Student: The target is a CDC48 N-terminal subdomain domain-containing protein from flowering plants: MANQAESFDSKGTKHDFNTVILERKKAPNRLIVDEAINGDNSVVTLHPETMEKLQLFRGDTILIKGKKRKDTIYIALADDTCDEAKIRMNKVVRSNLRVRLGDVVSVH

The starting binder is a nanobody: QVQLQESGGGLVQPGGSLRLSCAASGFTFYLATTGWFRQAPGKEREFVAASISIYGKTNYADSVKGRFTISTDNAKNTVYLQMNSLNSGDTAVYYCAATLVIISGMDDPSKYDYWGQGTQVTVSS

Predicted starting complex, target first:
């Protein structure tokens, strides 16, 4: 526990908890799961800026890696109601990826 | 290249009905936010109705709620505007608009990338 880089609270290190959180927030393919309005179970949505950073076009298929080694392919659409750090997915998609609201997934 | 084509406009008496159609080439309405706007002579273009097809979400201007219905036929890649109980205030050129973004301001014409040429609807006695 004391040896985790995230546990270093000293301002003099690059591995304090705030630095680690900021570094994860700067990884554009790691996104926080947010709720989607009822919709197609094969679709996820991302902010247009995130789509651009990931070099995705509207309607592209993407691989999403969730928890417990679950991954599958979804259609990505741009959504200006979605926060840049987040990805919207409905309950069926969340269940397939074994994730809950607030969890982090990676987009590939 | 995206193209939108409206049809179904015409002359109708008050209380009557029309169904407008908007056909698309170069993209699919299933993945789109689609809107209908209208402009009467000498007036600014105004929002009528919009939908986000994949969510089944719709939005209507107050002046048309309960009388107009927007719908999408994904097999025909066509959006419809069913207009019932028409009155003289509905006389205008009706425009179909679309964007491949799920947008929060569906009533904002600046959010739509593609526009049709318009179809005239005239309500007169």
């Amino acid at each position: 526990m004391a040896n985790q880089a995230e546990s270093f609270d000293s301002k003099g290190t690059k591995h304090d908890f705030n630095t680690v959180i900021l570094e994860r927030k700067k990884a554009p393919n790691r996104l926080i799961v947010d709720e989607a309005i009822n919709g197609d179970n094969s679709v996820v949505t991302l902010h247009p800026e995130t789509m651009e950073k990931l070099q995705l076009f509207r309607g592209d298929t993407i691989l999403i890696k969730g928890k417990k080694r679950k991954d599958t392919i979804y259609i990505a659409l741009a959504d200006d109601t979605c926060d840049e750090a987040k990805i919207r997915m409905n309950k069926v998609v969340r269940s397939n990826l074994r994730v809950r609201l607030g969890d982090v997934v990676s987009v590939h | 290249q995206v193209q939108l084509q409206e049809s179904g406009g015409g002359l109708v008496q008050p209380g009557g009905s029309l169904r407008l159609s908007c056909a698309a080439s170069g993209f699919t309405f299933y993945l789109a936010t689609t809107g209908w706007f209208r402009q009467a002579p000498g007036k600014e273009r105004e929002f009528v109705a919009a939908s986000i097809s994949i969510y089944g979400k719709t939005n209507y201007a107050d002046s048309v709620k309960g009388r107009f219905t927007i719908s999408t036929d994904n097999a025909k890649n066509t959006v419809y505007l069913q207009m019932n109980s028409l009155n003289s205030g509905d006389t205008a050129v009706y425009y179909c608009a679309a964007t491949l973004v799920i947008i929060s301001g569906m009533d904002d014409p600046s959010k739509y990338d593609y526009w049709g040429q318009g179809t005239q609807v005239t309500v007169s006695s």

Where do they meet?

Tutor: The site includes target loops A36 to D40 and D79 to T81, strand residues V43, T45, I75, L77, A78 and R88, and also P48 and R58. Numbering runs sequentially along each chain, without an antibody scheme. All the structures and binding outcomes here are computed, and none is measured.

Student: Does the binder's K111A mutation lose or gain affinity relative to the start?

Tutor: It loses predicted affinity. K111, in CDR3, forms a salt bridge with target D80. Alanine cannot pair with that charge, which may explain the loss, though the variant has no reliable pose.

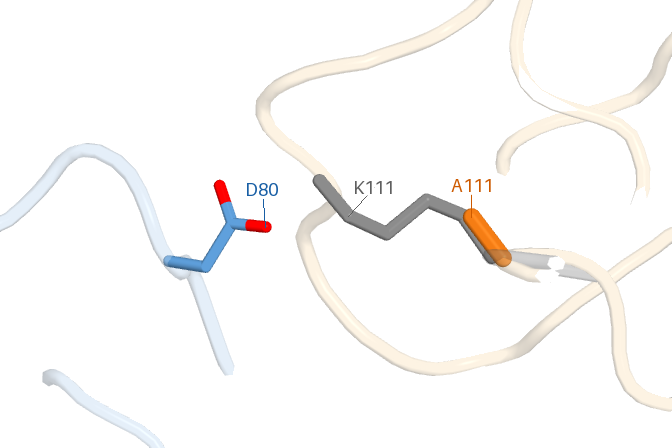
K111A beside target D80, overlaid on the earlier pose, with the old side chain gray, the new one orange and the target blue. Dashes in these pictures mark polar contacts in a single prediction; a bond that most other predictions lack is treated as absent in the text.

Student: Does V101Y reduce binding?

Tutor: Yes, predicted binding falls. V101, in CDR3, rests against target R58 and A78. A tyrosine ring may be too bulky there, but its placement is uncertain.

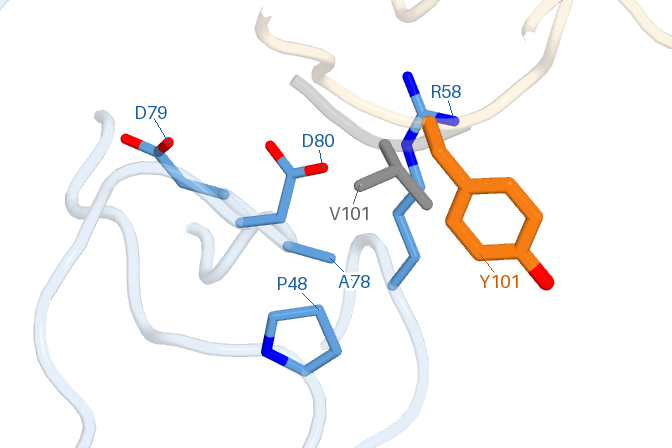
V101Y with target P48, R58 and A78 to D80.

Student: Weaker or stronger: the binder with K57I/I102F?

Tutor: Weaker, as modelled, with no dependable pose. K57, in CDR2, has no stable target contact, whereas I102, in CDR3, makes backbone hydrogen bonds with target A78 and D80 and lies against D79. Phenylalanine might disturb that pairing, but neither mutation is tested alone.

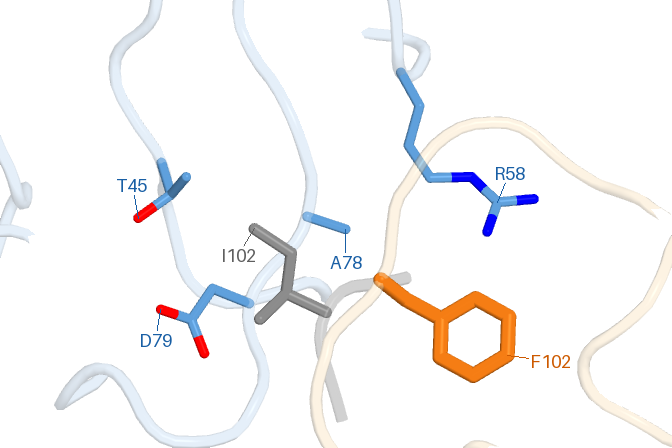
I102F with target T45, R58, A78 and D79.

Student: Does Y55R/I102T lose or gain affinity?

Tutor: It is predicted to lose affinity. Y55, in CDR2, leans on target I37 and G39. Its ring gives way to a charged chain, while binder position 102 becomes smaller and more polar. The variant cannot be placed reliably, and either change could be responsible.

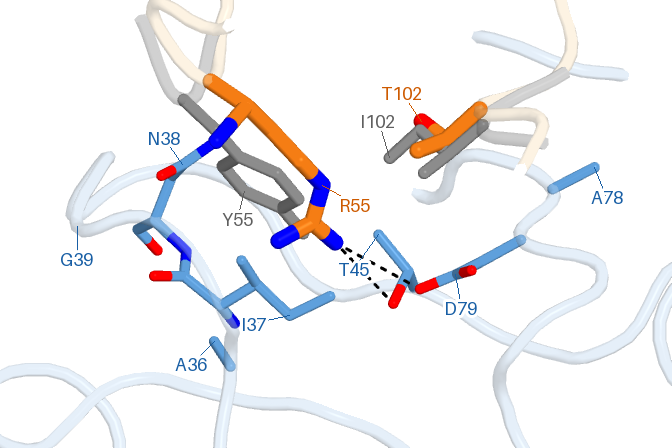
Y55R/I102T with target A36 to G39, T45, A78 and D79.

Student: Does L31Y reduce binding?

Tutor: No, it increases predicted binding and becomes the running best. Both side chains at this CDR1 position sit against target L77, and the broader ring may cover that hydrophobic patch better. The gain comes even though binder Y55 loses touch with target G39.

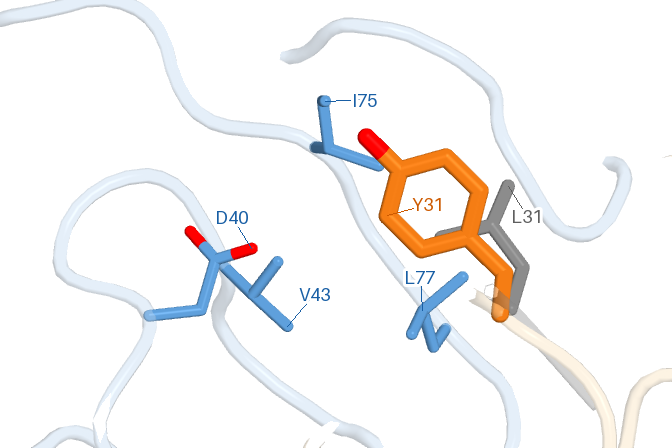
L31Y with target D40, V43, I75 and L77.

Student: Weaker or stronger with L100F added?

Tutor: Much weaker in the prediction. L100, in CDR3, lies against target R58. A rigid ring may fit there less readily than leucine, although there is no trustworthy pose to confirm it.

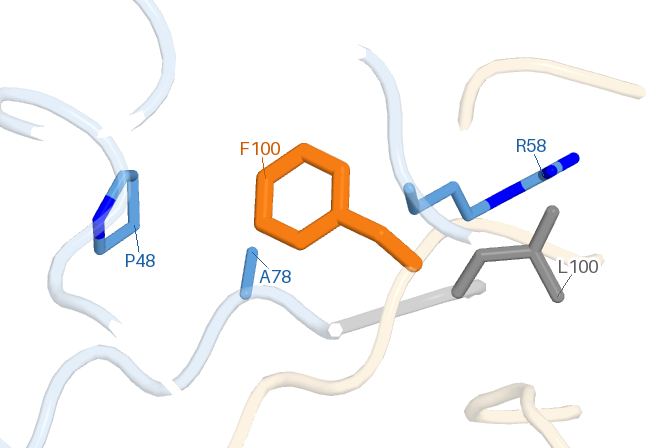
L100F with target P48, R58 and A78.

Student: Does Y114L lose or gain affinity relative to the running best?

Tutor: Neither: predicted affinity is about the same, and Y114 stays. This CDR3 position makes no lasting target contact with either side chain, which probably explains its tolerance.

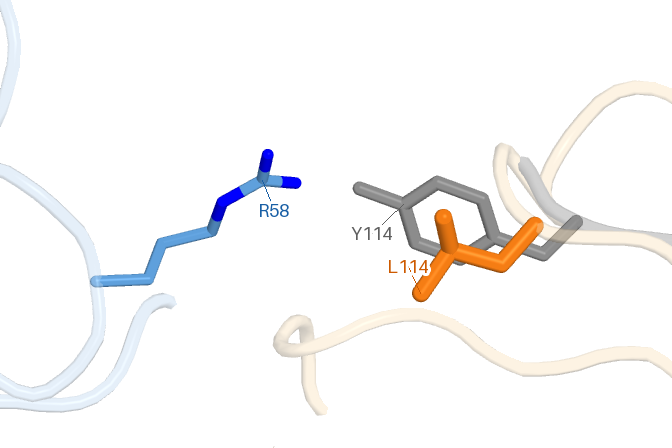
Y114L with target R58.

Student: Does Y55N/V101L reduce binding?

Tutor: Yes, predicted binding drops sharply. In the running best, Y55 touches target N38 and V101 touches target A78. Asparagine offers less surface and leucine needs more room, but without a settled pose their effects remain conjecture.

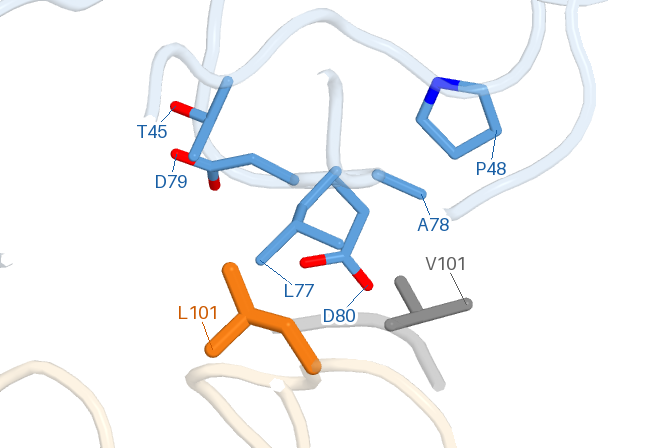
V101L with target T45, P48 and L77 to D80.

Student: Weaker or stronger with Y31P?

Tutor: Weaker, by prediction. Proline gives up the contact with target L77, and neighbouring binder Y30 loses its hydrogen bond to target D40. Because proline restricts the backbone, it may reshape CDR1 as well as removing the aromatic ring.

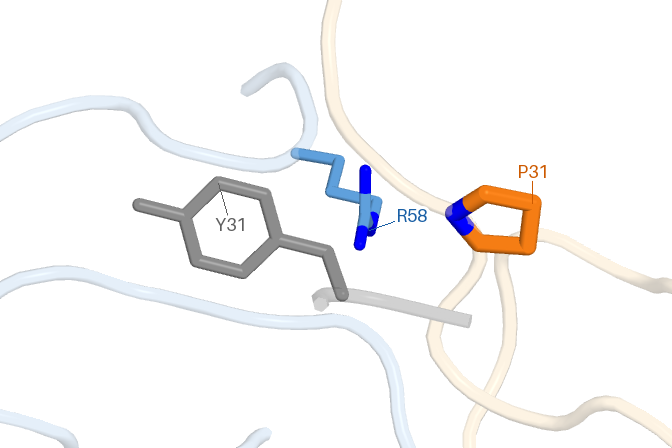
Y31P with target R58, the old binder overlaid on the new pose.

Student: Is V101L/I103K a loss or a gain?

Tutor: A large predicted loss, with no clear pose. V101 contacts target A78, and its CDR3 neighbour I103 contacts target D80. Lysine near an aspartate sounds attractive, but a salt bridge needs suitable geometry. Both trials containing V101L fare very poorly, which casts suspicion on leucine without isolating it.

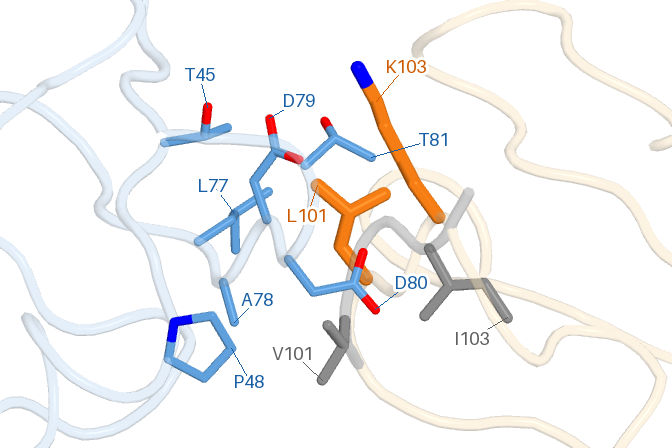
V101L/I103K with target T45, P48 and L77 to T81.

Student: Does Y30L reduce binding?

Tutor: Yes, it is expected to. Y30, in CDR1, both rests on target D40 and hydrogen bonds to it. Leucine is shorter, has no hydroxyl and holds no consistent contact, so the loss probably reflects that missing interaction.

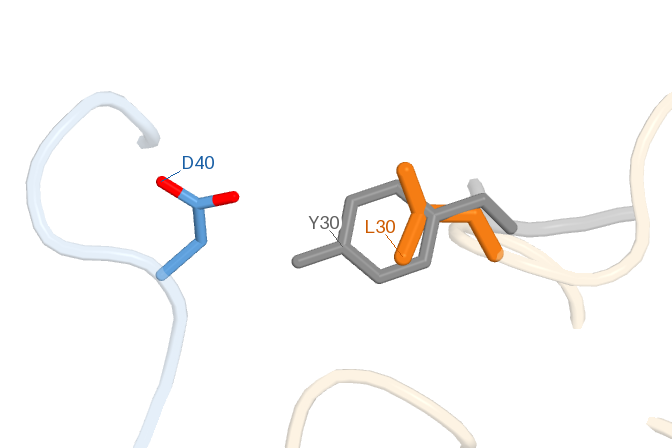
Y30L with target D40.

Student: Weaker or stronger with Y30D/I54S?

Tutor: Weaker, as computed, and the pose is uncertain. Aspartate replaces the hydrogen bond partner of target D40 with a like charge. I54, in CDR2, only grazes target N38, G39, V43 and L77, and serine would offer less hydrophobic surface. Either could hurt.

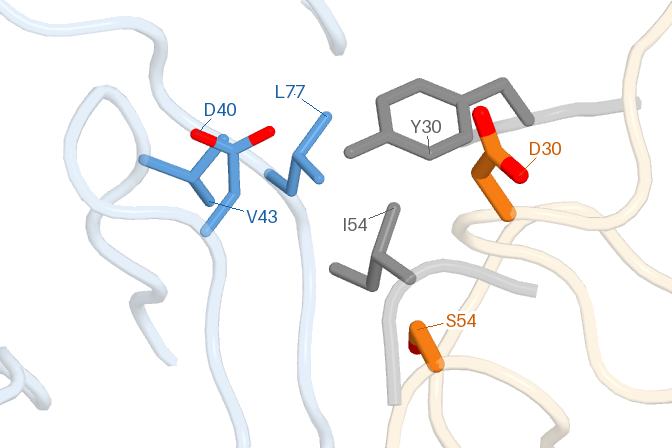
Y30D/I54S with target D40, V43 and L77.

Student: Does Y55R/L100R lose or gain affinity?

Tutor: It gains predicted affinity, and both mutations join Y31 in the running best. Where Y55 simply touches target N38, R55 hydrogen bonds to it and forms a salt bridge with target D79, despite the positive charge of target R88 nearby. Binder I54 also gains a backbone hydrogen bond with target G39. R100 lies against target R58, as leucine does. The new bonds suggest R55 matters, though this trial cannot divide the credit, and the earlier loss with Y55R/I102T suggests its context matters too.

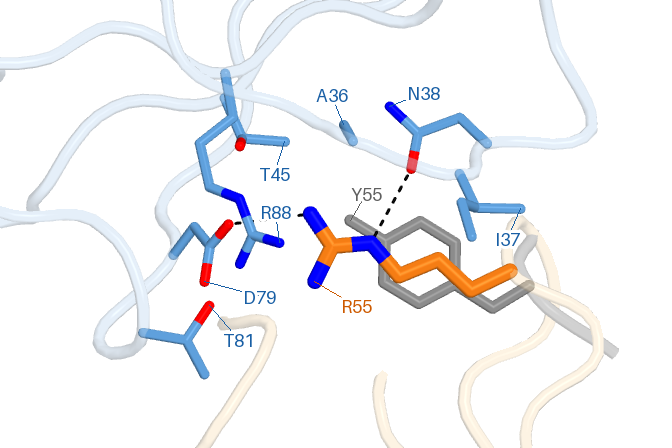
Y55R with target A36 to N38, T45, D79, T81 and R88.

Student: Does R100L/I103V reduce binding?

Tutor: Yes, modelled binding declines. Leucine keeps the contact with target R58, but the shorter V103 hardly reaches target D80, and binder R55 loses its hydrogen bond to target N38. Looser packing is a plausible cause, though the reversal at 100 may contribute.

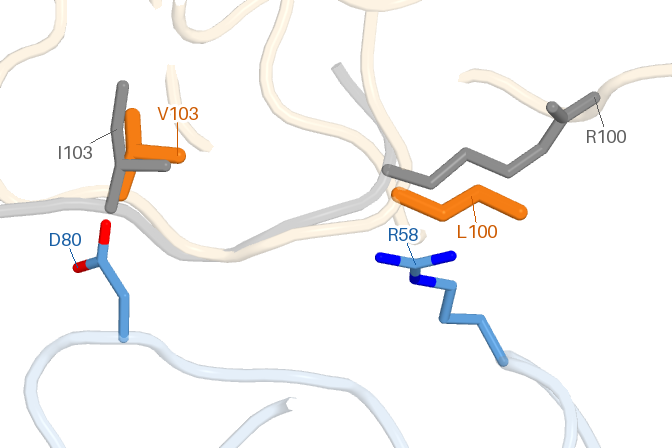
R100L/I103V with target R58 and D80.

Student: Weaker or stronger with Y31K/S104H?

Tutor: Far weaker in the prediction, with no credible pose. Y31 now covers target I75 and L77, a hydrophobic surface unlikely to suit lysine's charge. S104, in CDR3, hydrogen bonds to target D80 through both backbone and side chain, and histidine may be too large there.

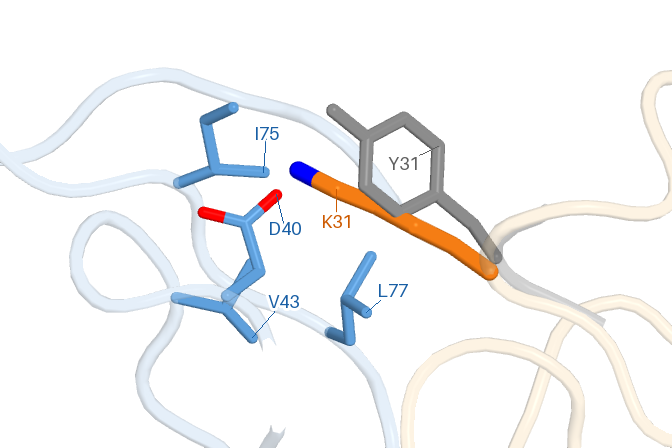
Y31K overlaid on the earlier pose, with target D40, V43, I75 and L77.

Student: Does R55Y/V101T lose or gain affinity?

Tutor: It loses predicted affinity. Tyrosine rests on target I37 but gives up the bonds to target N38 and D79, and binder I54 loses its backbone bond with target G39. T101 keeps contact with target A78 and hydrogen bonds to target R58, apparently too little to offset the CDR2 losses.

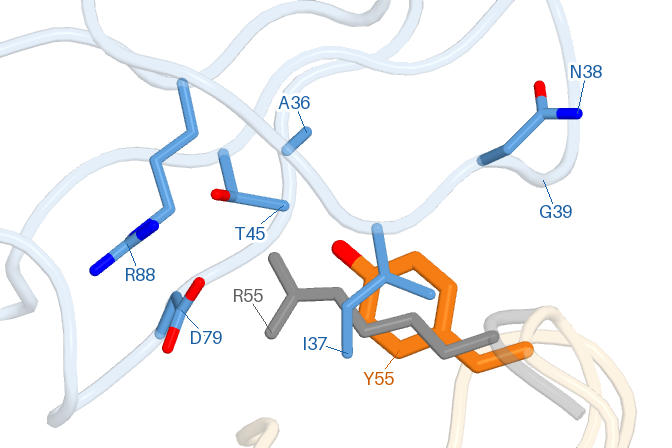
R55Y with target A36 to G39, T45, D79 and R88.

Student: Does I54L reduce binding?

Tutor: Yes, predicted binding falls steeply. Leucine touches target D40, but the backbone bond with target G39 disappears, as does the bond from binder R55 to target N38. The two side chains are isomers, so isoleucine's branch next to the backbone may help hold CDR2 in position.

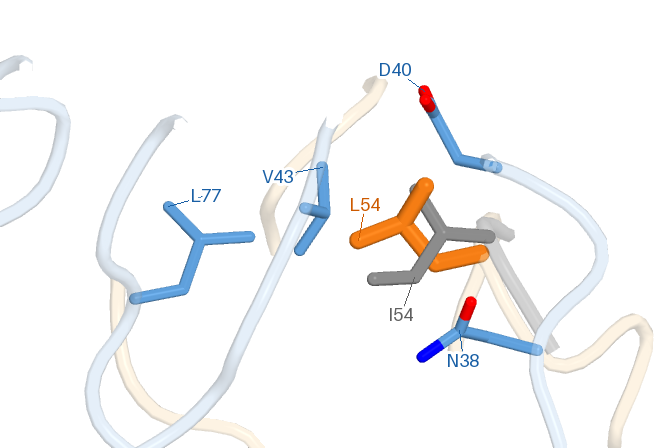
I54L with target N38, D40, V43 and L77.

Student: Weaker or stronger with V101T/I102L?

Tutor: Stronger, as modelled, and both enter the running best. Threonine is about valine's size, but its hydroxyl allows a hydrogen bond to target R58 while it sits against target A78 and D79. L102 preserves the backbone bonds with target A78 and D80 and the contact with D79. Binder R55 also gains a hydrogen bond to target T45. Added polarity without added bulk may help at 101, but neither mutation is isolated.

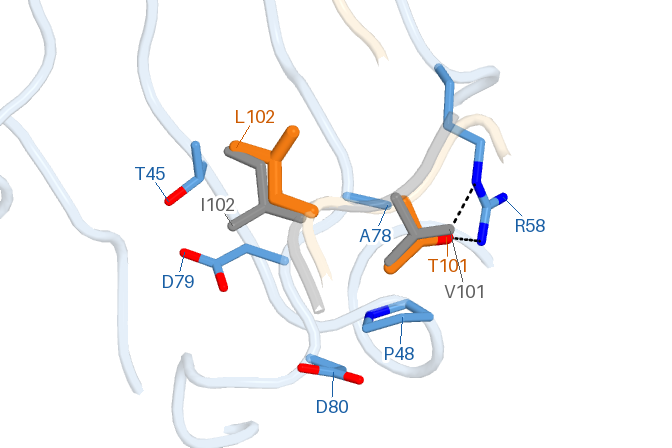
V101T/I102L with target T45, P48, R58 and A78 to D80.

Student: Does Y30R lose or gain affinity?

Tutor: It loses a great deal of predicted affinity. Arginine forms a salt bridge with target D40 in place of tyrosine's hydrogen bond and packing. However, binder R55 loses its bond to target T45, and binder T101 its contact with target D79. The new charge pair may come at the cost of the wider fit.

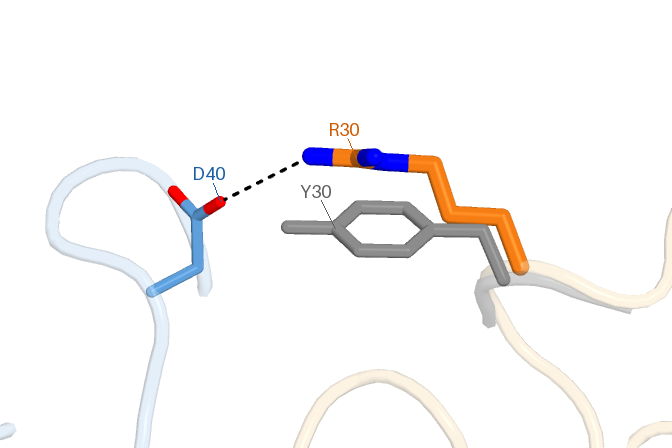
Y30R with target D40.

Student: Which design is best overall?

Tutor: The one carrying L31Y/Y55R/L100R/V101T/I102L, which has a confidently modelled interface and is predicted to bind far better than the start: QVQLQESGGGLVQPGGSLRLSCAASGFTFYYATTGWFRQAPGKEREFVAASISIRGKTNYADSVKGRFTISTDNAKNTVYLQMNSLNSGDTAVYYCAATRTLISGMDDPSKYDYWGQGTQVTVSS

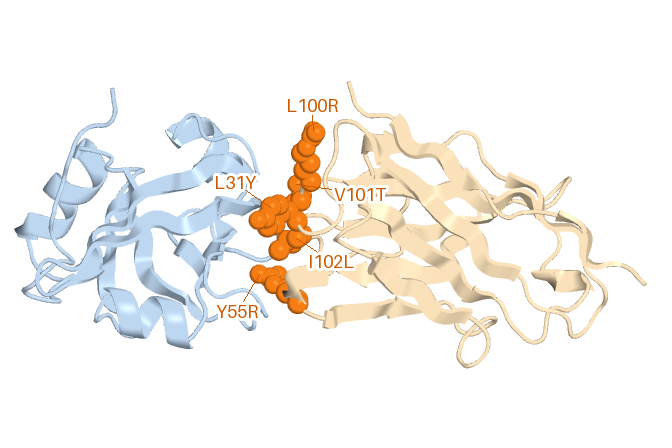
The final complex, with the target pale blue, the binder pale orange and the side chains of L31Y/Y55R/L100R/V101T/I102L as orange spheres.

Student: What does this target want from a binder?

Tutor: In CDR1, the predictions favor tyrosine at 30 to hydrogen bond with target D40, and at 31 to cover target I75 and L77. In CDR2, they favor isoleucine at 54, whose backbone pairs with target G39, and arginine at 55 to reach target N38, T45 and D79.

In CDR3, they favor R100 and a small, polar T101 against target R58, with an aliphatic L102 whose backbone pairs with target A78 and D80. Binder I103, S104 and K111 surround that same D80 with packing, a hydrogen bond and a positive charge. The gains at 55 and 100 to 102 come from paired mutations, so those individual preferences are less certain.

The predictions argue against aromatic rings at 100 or 101, proline at 31, leucine at 54, leucine or arginine at 30, and removing the lysine at 111. Even a conservative swap or a new salt bridge can fare poorly when contacts elsewhere give way.